Side-chain swaps in a nanobody against an L7Ae-family protein

The starting design was a 125-residue nanobody that sat with its CDR3 against a helix and a strand of the target, flanked by CDR1 and CDR2. The target was a ribosomal protein L7Ae/L30e/S12e/Gadd45 domain-containing protein from Candidatus Fimimonas, or possibly one domain of it. Every structure was computed rather than measured, and each reported effect rests on how a predicted interface was rated.

Target: MKSKIESYIGFAIKKGSVVFGCDSIERYKKKIFVLLETQSLSPNSRKVMEKCSVKFDCKLFEIEDFDFLKNKNCKALAICDKSLADAIVKVKEAEDKNGEHIN

Starting nanobody: QVQLVESGGGSVQAGGSLRLSCAASGSFSQLAIVGWFRQAPGKEREGVAALKLGSGSPYYADSVKGRFTVSLDNAKNTVYLQMNSLKPEDTALYYCAASVRYTNRVLSEDYYIYWGQGTQVTVSA

In silico complex, binder last:
Amino acid sequence: MKSKIESYIGFAIKKGSVVFGCDSIERYKKKIFVLLETQSLSPNSRKVMEKCSVKFDCKLFEIEDFDFLKNKNCKALAICDKSLADAIVKVKEAEDKNGEHIN
Amino acid sequence: QVQLVESGGGSVQAGGSLRLSCAASGSFSQLAIVGWFRQAPGKEREGVAALKLGSGSPYYADSVKGRFTVSLDNAKNTVYLQMNSLKPEDTALYYCAASVRYTNRVLSEDYYIYWGQGTQVTVSA
């Protein structure tokens, strides 16, 4: 049972539109449309991801440690496909609205 | 880079109202959350209100719920804090802050990387 997020990441991987890992993301020379990090990412690596969000001017979301990410030993990734990134953002922002308890 | 400038602070009698403004310049699109924090003399800085920019969902500390309202003017990249029914206990230096990270811990200052200089609010009895 895959979440929508997991499925969209899978499609991005198949298209070759994902950069894996903080080091590779920092060195990436093309456009990044969304950054994703897992809950288990180290504090130092979280600071790197914040810098990348500023550098690439894109949103940064926390995601689950999906099994396929654990199998790749991956805790950070960038989505380089605009349509798939927009789809991921839409899902994450909808979760934000539904999960809010603020008036 | 993003720069935040607060305005609208001042002195008011208890029961009065003030509206604070936080004008953001620079790369506004990377911002996930704008928060308002305050620090009274001799106290720790505390989260007061926050607005998640993507969803438009507001959050308030219990001490201000029902009295304060946070809102966004997208055309001006400006977040407002409307403060009604002000009390002497609301006297503090008020800060605007912004995060690039989406989190449910919206009143924790640890997630905020951009900060304004602060604007003083003084509420007299």

Numbering is sequential, with no antibody scheme applied. In CDR3, Arg101 reached the target's Glu37 and Glu50, while Tyr102 lay on target Lys59 and Phe61 and hydrogen-bonded to Glu93. CDR2 met the target helix around Asp96, and CDR1 touched target Val54. Each round made swaps in the incumbent, the best nanobody so far.

Round 1. Two CDR3 swaps came together, p.Arg101Phe and p.Asn104Trp. Arg101 had formed salt bridges with target Glu37 and Glu50, hydrogen-bonded to the Arg46 backbone and packed against Arg46, Glu50 and Leu60; Asn104 had only grazed target Asp96. The model said the pair weakened the interface. No reliable pose emerged. Phenylalanine cannot pair with carboxylates, a plausible cause, though the tryptophan may share the blame.

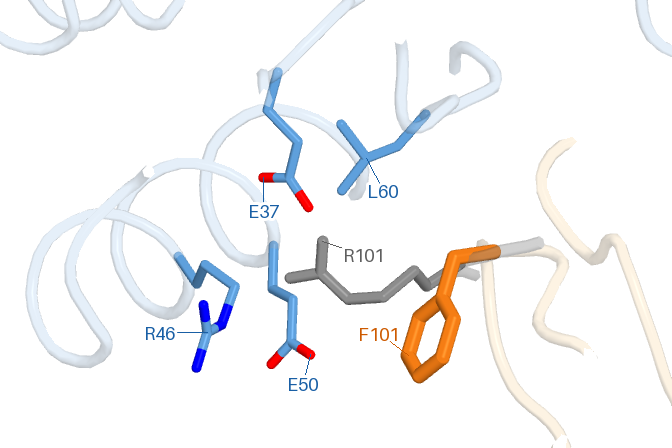
The p.Arg101Phe swap, overlaid on the earlier pose, by target Glu37, Arg46, Glu50 and Leu60, with the old side chain gray, the new one orange and target residues blue. The close-ups each come from a single predicted structure, whose polar contacts are dashed; the text counts only contacts that most of the models share.

Round 2. In CDR2, p.Ser55Asp replaced a serine that hydrogen-bonded to target Asp96 and rested on Lys97. For this variant, we'd expect weaker binding than the incumbent's. Its placement was uncertain, but a carboxylate near target Asp96 and Glu93 would probably be repelled.

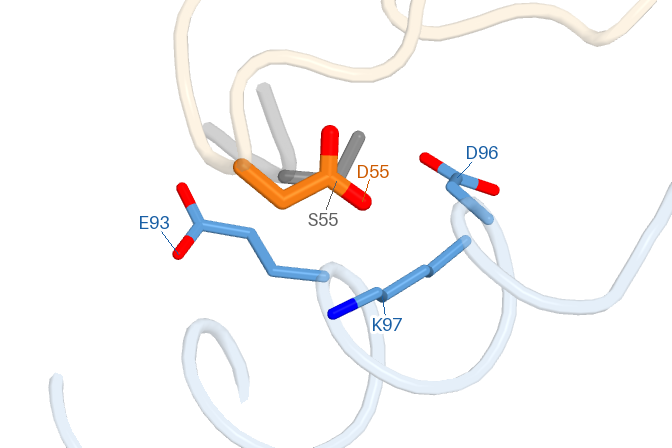
The p.Ser55Asp swap with target Glu93, Asp96 and Lys97.

Round 3. The swap p.Tyr114Phe removed the hydroxyl from a CDR3 residue that just brushed target Val54. Versus the incumbent, it was predicted to bind equally well. The ring still brushed Val54, which the nanobody's Gln1 now touched too. The hydroxyl apparently contributed little.

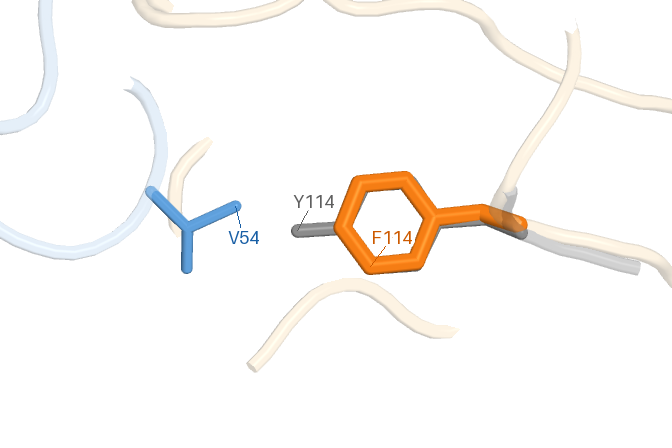
The p.Tyr114Phe swap beside target Val54.

Round 4. With p.Ser55Leu, a hydrophobic side chain replaced the serine on target Asp96 and Lys97. All told, the variant was modelled to bind no differently. There was no trustworthy pose to inspect, but leucine cannot make the serine's side-chain hydrogen bond, so that bond looked dispensable.

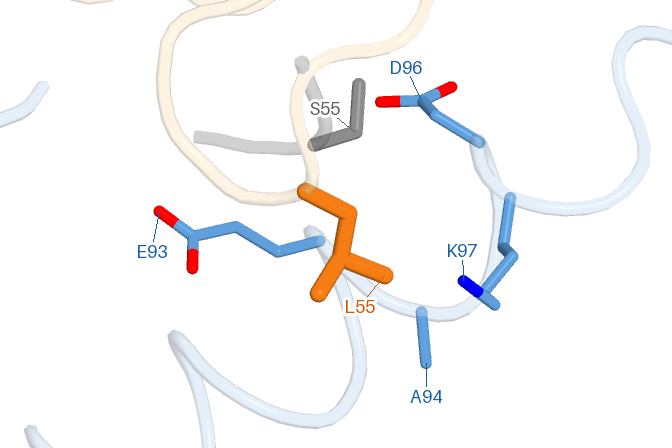
The p.Ser55Leu swap with target Glu93, Ala94, Asp96 and Lys97.

Round 5. Next came p.Pro58Ile, at a CDR2 proline that packed against target Ile102. As for predicted binding, it matched the incumbent. The isoleucine found no lasting partner, while the nanobody's Tyr102 gained packing on target Glu93. The proline's contact seemed to be minor.

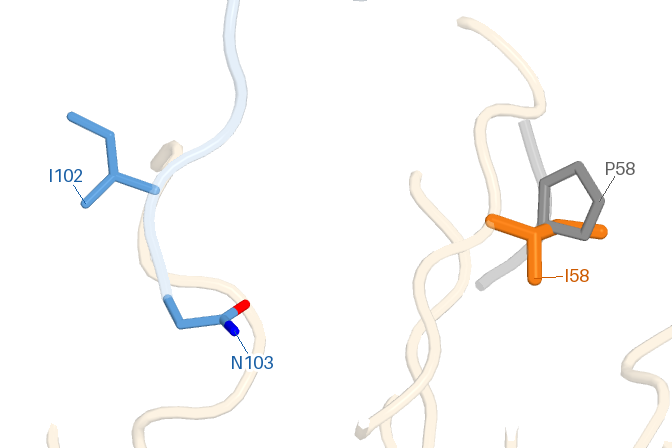
The p.Pro58Ile swap near target Ile102 and Asn103.

Round 6. The swap p.Ser55Pro put a rigid ring in place of the serine that bonded to target Asp96. The model said the interface held. Both the proline and the nanobody's Tyr102 packed against target Glu93. Again, an uncharged replacement seemed acceptable here.

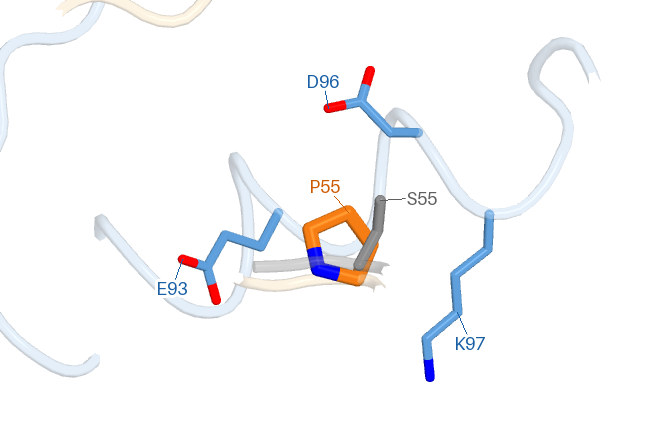
The p.Ser55Pro swap with target Glu93, Asp96 and Lys97.

Round 7. In p.Pro58Gly, the side chain that lay on target Ile102 was removed altogether. We'd expect binding on par with the incumbent's. Glycine made no consistent contact, but neighbouring Tyr59 hydrogen-bonded to the backbone of target Asp96. Neither the proline's bulk nor its stiffness appeared necessary.

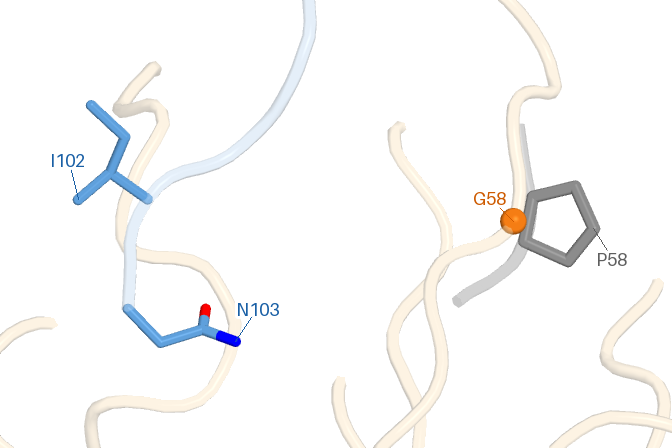
The p.Pro58Gly swap near target Ile102 and Asn103.

Round 8. This round paired p.Ser29Trp in CDR1 with p.Arg101Tyr in CDR3. Ser29 had skimmed target Asp57 and Lys59, and Arg101 had bridged target Glu37 and Glu50. Versus the incumbent, the pair was predicted to bind worse. The nanobody could not be placed with confidence. Both aromatic replacements of Arg101 had now fared poorly, suggesting its charge mattered, but each came with a tryptophan elsewhere.

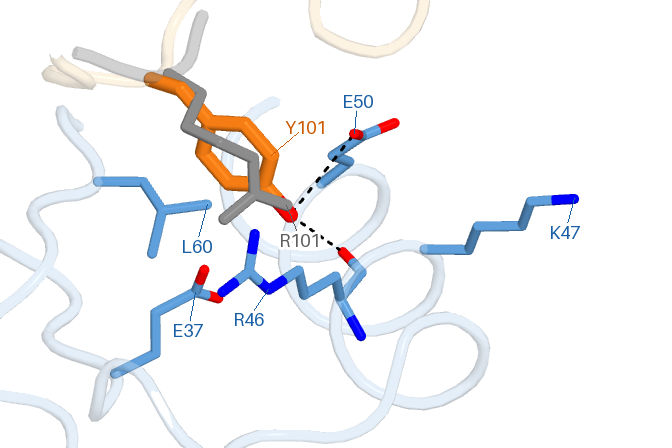
The p.Arg101Tyr swap among target Glu37, Arg46, Lys47, Glu50 and Leu60.

Round 9. The swap p.Ser55Glu put a longer acid where serine had met target Asp96 and Lys97. All told, the variant was computed to bind more weakly. The pose was again unresolved. With both acids penalized and leucine and proline tolerated, charge repulsion was a likelier cause than size.

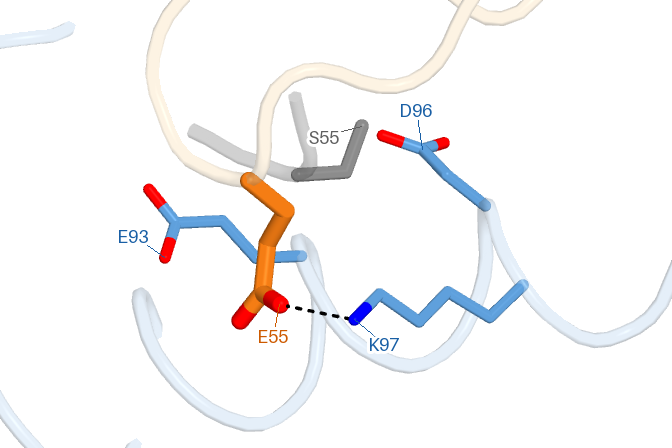
The p.Ser55Glu swap with target Glu93, Asp96 and Lys97.

Round 10. In CDR3, p.Asn104Ser shortened a residue at the fringe of target Asp96. Predicted binding was just like the incumbent's. Serine grazed target His101 instead, so one marginal contact seems to have replaced another.

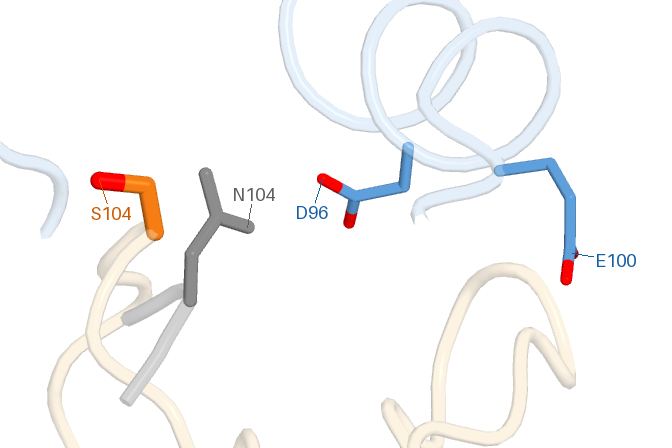
The p.Asn104Ser swap near target Asp96 and Glu100.

Round 11. The swap p.Tyr59Arg altered a CDR2 residue with no stable hold on the target. The model said the interface was neither stronger nor weaker. Arginine only skimmed target His101 and Ile102, and presumably gained little without an acidic partner.

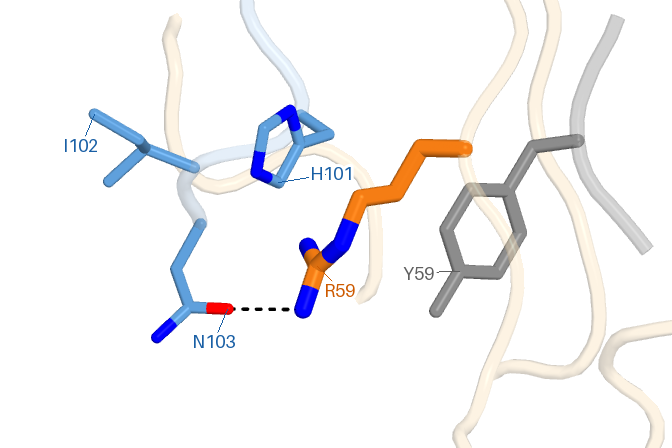
The p.Tyr59Arg swap near target His101, Ile102 and Asn103.

Round 12. In CDR2, p.Lys52Tyr replaced a lysine that lay against target Asp96 and formed a salt bridge with it. Here we'd expect binding level with the incumbent's. Tyrosine packed against target Asp96 and His101. Elsewhere, Tyr59 hydrogen-bonded to target Asn103, Arg101 touched target Glu62, and Asn104 paired backbones with target Ile102. These gains may have offset the lost salt bridge.

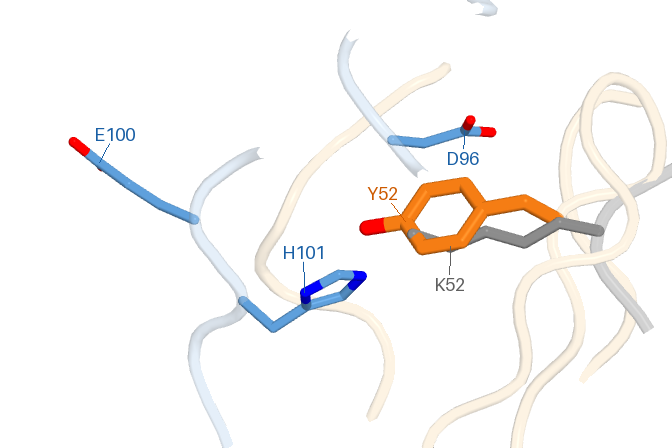
The p.Lys52Tyr swap with target Asp96, Glu100 and His101.

Round 13. The swap p.Ser57Arg lengthened a CDR2 residue that scarcely reached target Lys97. Versus the incumbent, it was predicted to bind about as well. Arginine lay on target Gly99 and hydrogen-bonded to its backbone, and the nanobody's Val100 paired backbones with target Leu60. The contacts did not explain why this brought no gain. The starting design remained the incumbent.

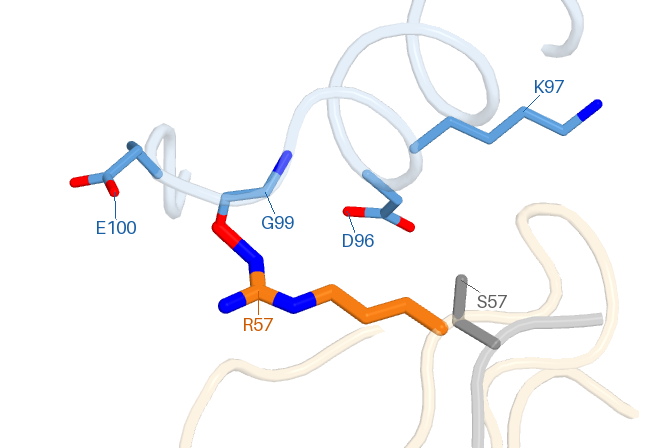
The p.Ser57Arg swap with target Asp96, Lys97, Gly99 and Glu100.

Round 14. Two arginines went in, p.Gln30Arg in CDR1 and p.Tyr111Arg in CDR3. Gln30 had rested on target Val54, while Tyr111 had no regular partner. All told, the variant was predicted to bind far more strongly, and it became the incumbent. Arg30 formed a salt bridge with target Asp57 and hydrogen-bonded to Ser53 and to the backbones of Ser53 and Cys58. Arg111 bridged to target Glu62, despite the like charge of target Arg46 nearby. In CDR3, Thr103 also packed against target Glu62, while Asn104 and Arg105 engaged target Ile102. Pairing two more target acids probably helped, but this round could not divide the credit.

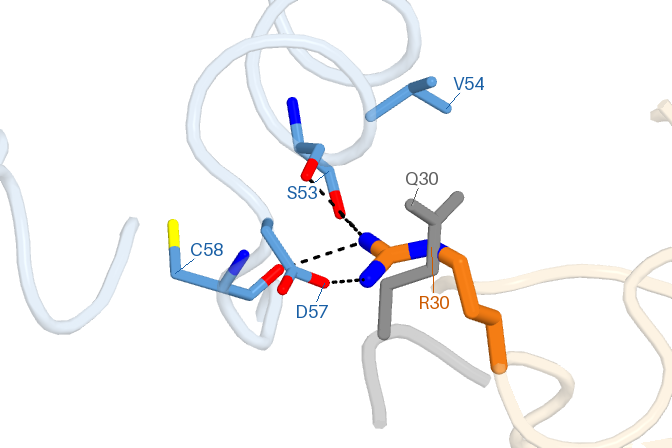
The p.Gln30Arg swap with target Ser53, Val54, Asp57 and Cys58.

Round 15. In CDR3, p.Val100Leu extended a valine that, in the new incumbent, only brushed target Ser53 and Leu60. The model had it binding more tightly, and it was carried forward. Leucine packed against target Glu50, and the nanobody's Ser55 and Ser57 settled onto target Glu93 and Asp96, respectively. The extra reach along the helix apparently outweighed the loss of Arg101's packing on target Glu37 and of hydrogen bonds from Arg30 to target Ser53 and Arg105 to target Gln39.

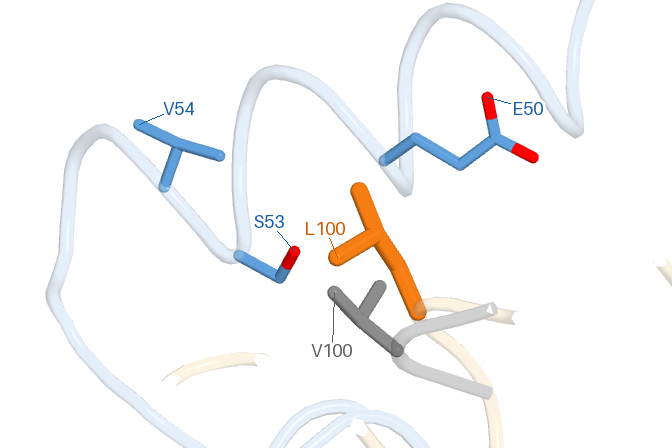
The p.Val100Leu swap with target Glu50, Ser53 and Val54.

Round 16. The swap p.Arg111Thr removed the arginine that bridged to target Glu62 beside Arg46. The model said this weakened the interface, so Arg111 stayed. Threonine had no persistent contact. The nanobody's Arg105 took over the Glu62 bridge, but Ser55 and Ser57 lost packing around target Glu93 and Asp96. This single swap suggested that Arg111 helped in its own right, and that Arg105 was an incomplete substitute.

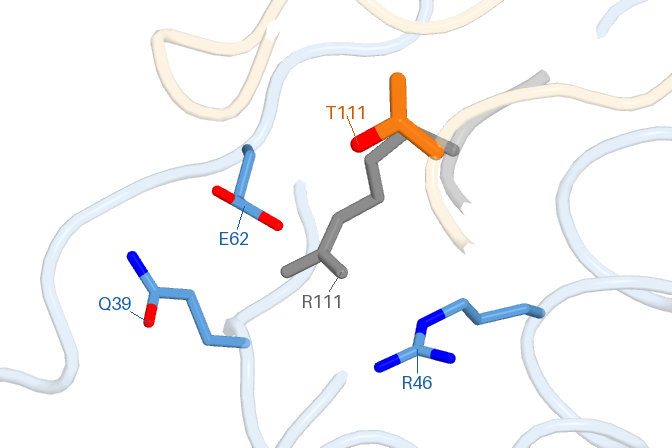
The p.Arg111Thr swap with target Gln39, Arg46 and Glu62.

Round 17. Here p.Lys52Gln accompanied p.Tyr102Phe. Lys52 had bridged to target Asp96; Tyr102 had lain on target Lys59 and Phe61 and paired backbones with Leu60 and Glu62. For this variant, we'd expect weaker binding than the incumbent's. Phenylalanine kept those contacts. Glutamine still touched target Asp96 and hydrogen-bonded to His101, but the salt bridge went, as did Ser55's hydrogen bond to Asp96. That pointed toward position 52, although tyrosine had been tolerated there earlier, perhaps through compensating packing, and the missing Tyr102 hydroxyl could not be excluded.

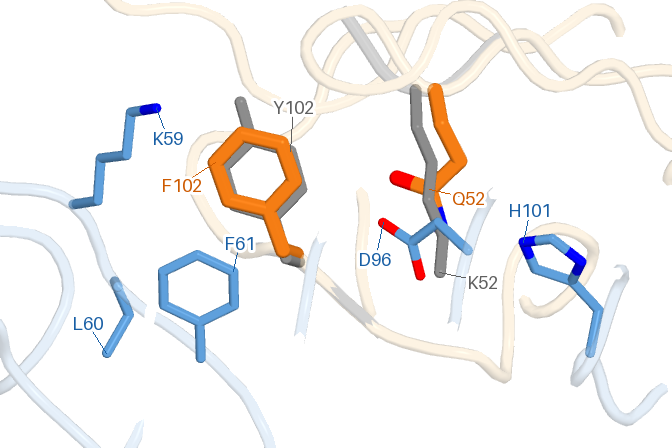
The p.Tyr102Phe and p.Lys52Gln swaps with target Lys59, Leu60, Phe61, Asp96 and His101.

Round 18. This round combined p.Arg30Tyr with p.Ser55Gln. Arg30 had bridged to target Asp57, while Ser55 had touched target Glu93, Asp96 and Lys97, hydrogen-bonding to Asp96. Versus the incumbent, the pair was predicted to bind equally well, and it was not kept. Tyrosine packed against target Val54 and Asp57, and glutamine hydrogen-bonded to target Glu93. Either the Arg30 salt bridge was dispensable or the new contacts made up for it.

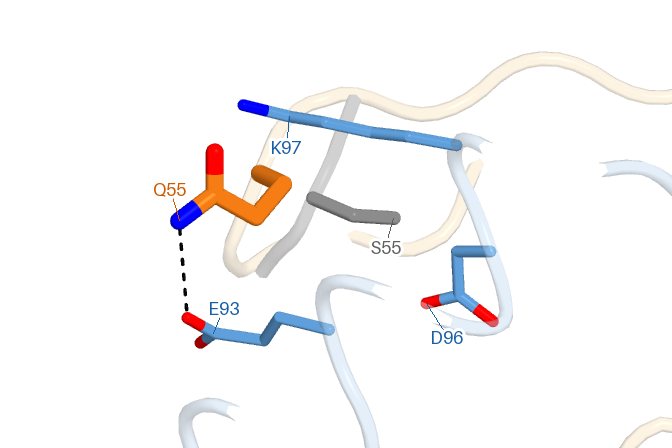
The p.Ser55Gln swap with target Glu93, Asp96 and Lys97.

Round 19. In CDR3, p.Ile113Phe enlarged a residue that packed against target Glu50. All told, the variant was predicted to bind more strongly, and it became the incumbent. The ring spread across target Lys47, Glu50 and Lys51, whose aliphatic stems probably offered it a nonpolar bed. The nanobody's Ser99 and the Leu100 backbone gained hydrogen bonds to target Glu50, and Lys52 gained one to the target Asp96 backbone, while Ser55 let go of target Glu93 and Asp96.

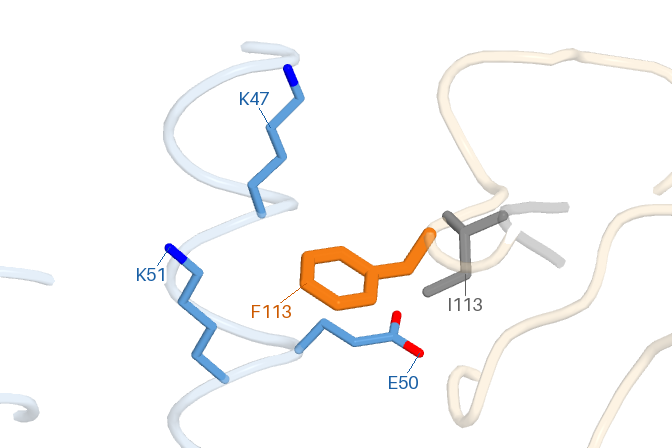
The p.Ile113Phe swap against target Lys47, Glu50 and Lys51.

The best design overall carried p.Gln30Arg, p.Val100Leu, p.Tyr111Arg and p.Ile113Phe. Its modelled interface was confident, and it was predicted to bind far better than the start.

Final nanobody: QVQLVESGGGSVQAGGSLRLSCAASGSFSRLAIVGWFRQAPGKEREGVAALKLGSGSPYYADSVKGRFTVSLDNAKNTVYLQMNSLKPEDTALYYCAASLRYTNRVLSEDRYFYWGQGTQVTVSA

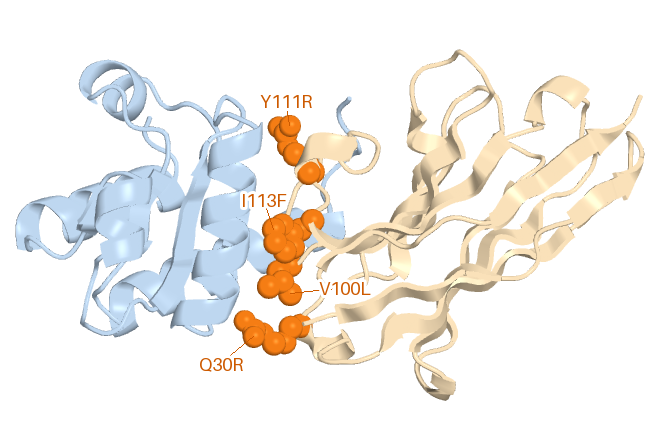
The final complex, with the target pale blue, the nanobody pale orange and side chains that differ from the start as orange spheres.

The predictions favor a binder whose CDR3 carries the interface, with positive charges placed against specific target acids. Arg111 at target Glu62 has the most direct support, and Arg101 between target Glu37 and Glu50 looks worth keeping. They also favor larger hydrophobic side chains, Leu100 and Phe113, on the target helix around Glu50. An aromatic at binder position 102 lies on target Lys59 and Phe61, its backbone paired with the target strand. On the flanks, Arg30 suits target Asp57 and Lys52 suits target Asp96, though tyrosine was tolerated at each in some setting.

Binder positions 57, 58, 59, 104 and 114 were indifferent to the single swaps tried. The predictions argue against an acid at binder position 55 and a short, neutral residue at 111, and more tentatively against an aromatic in place of Arg101 or giving up Lys52 and Tyr102 together.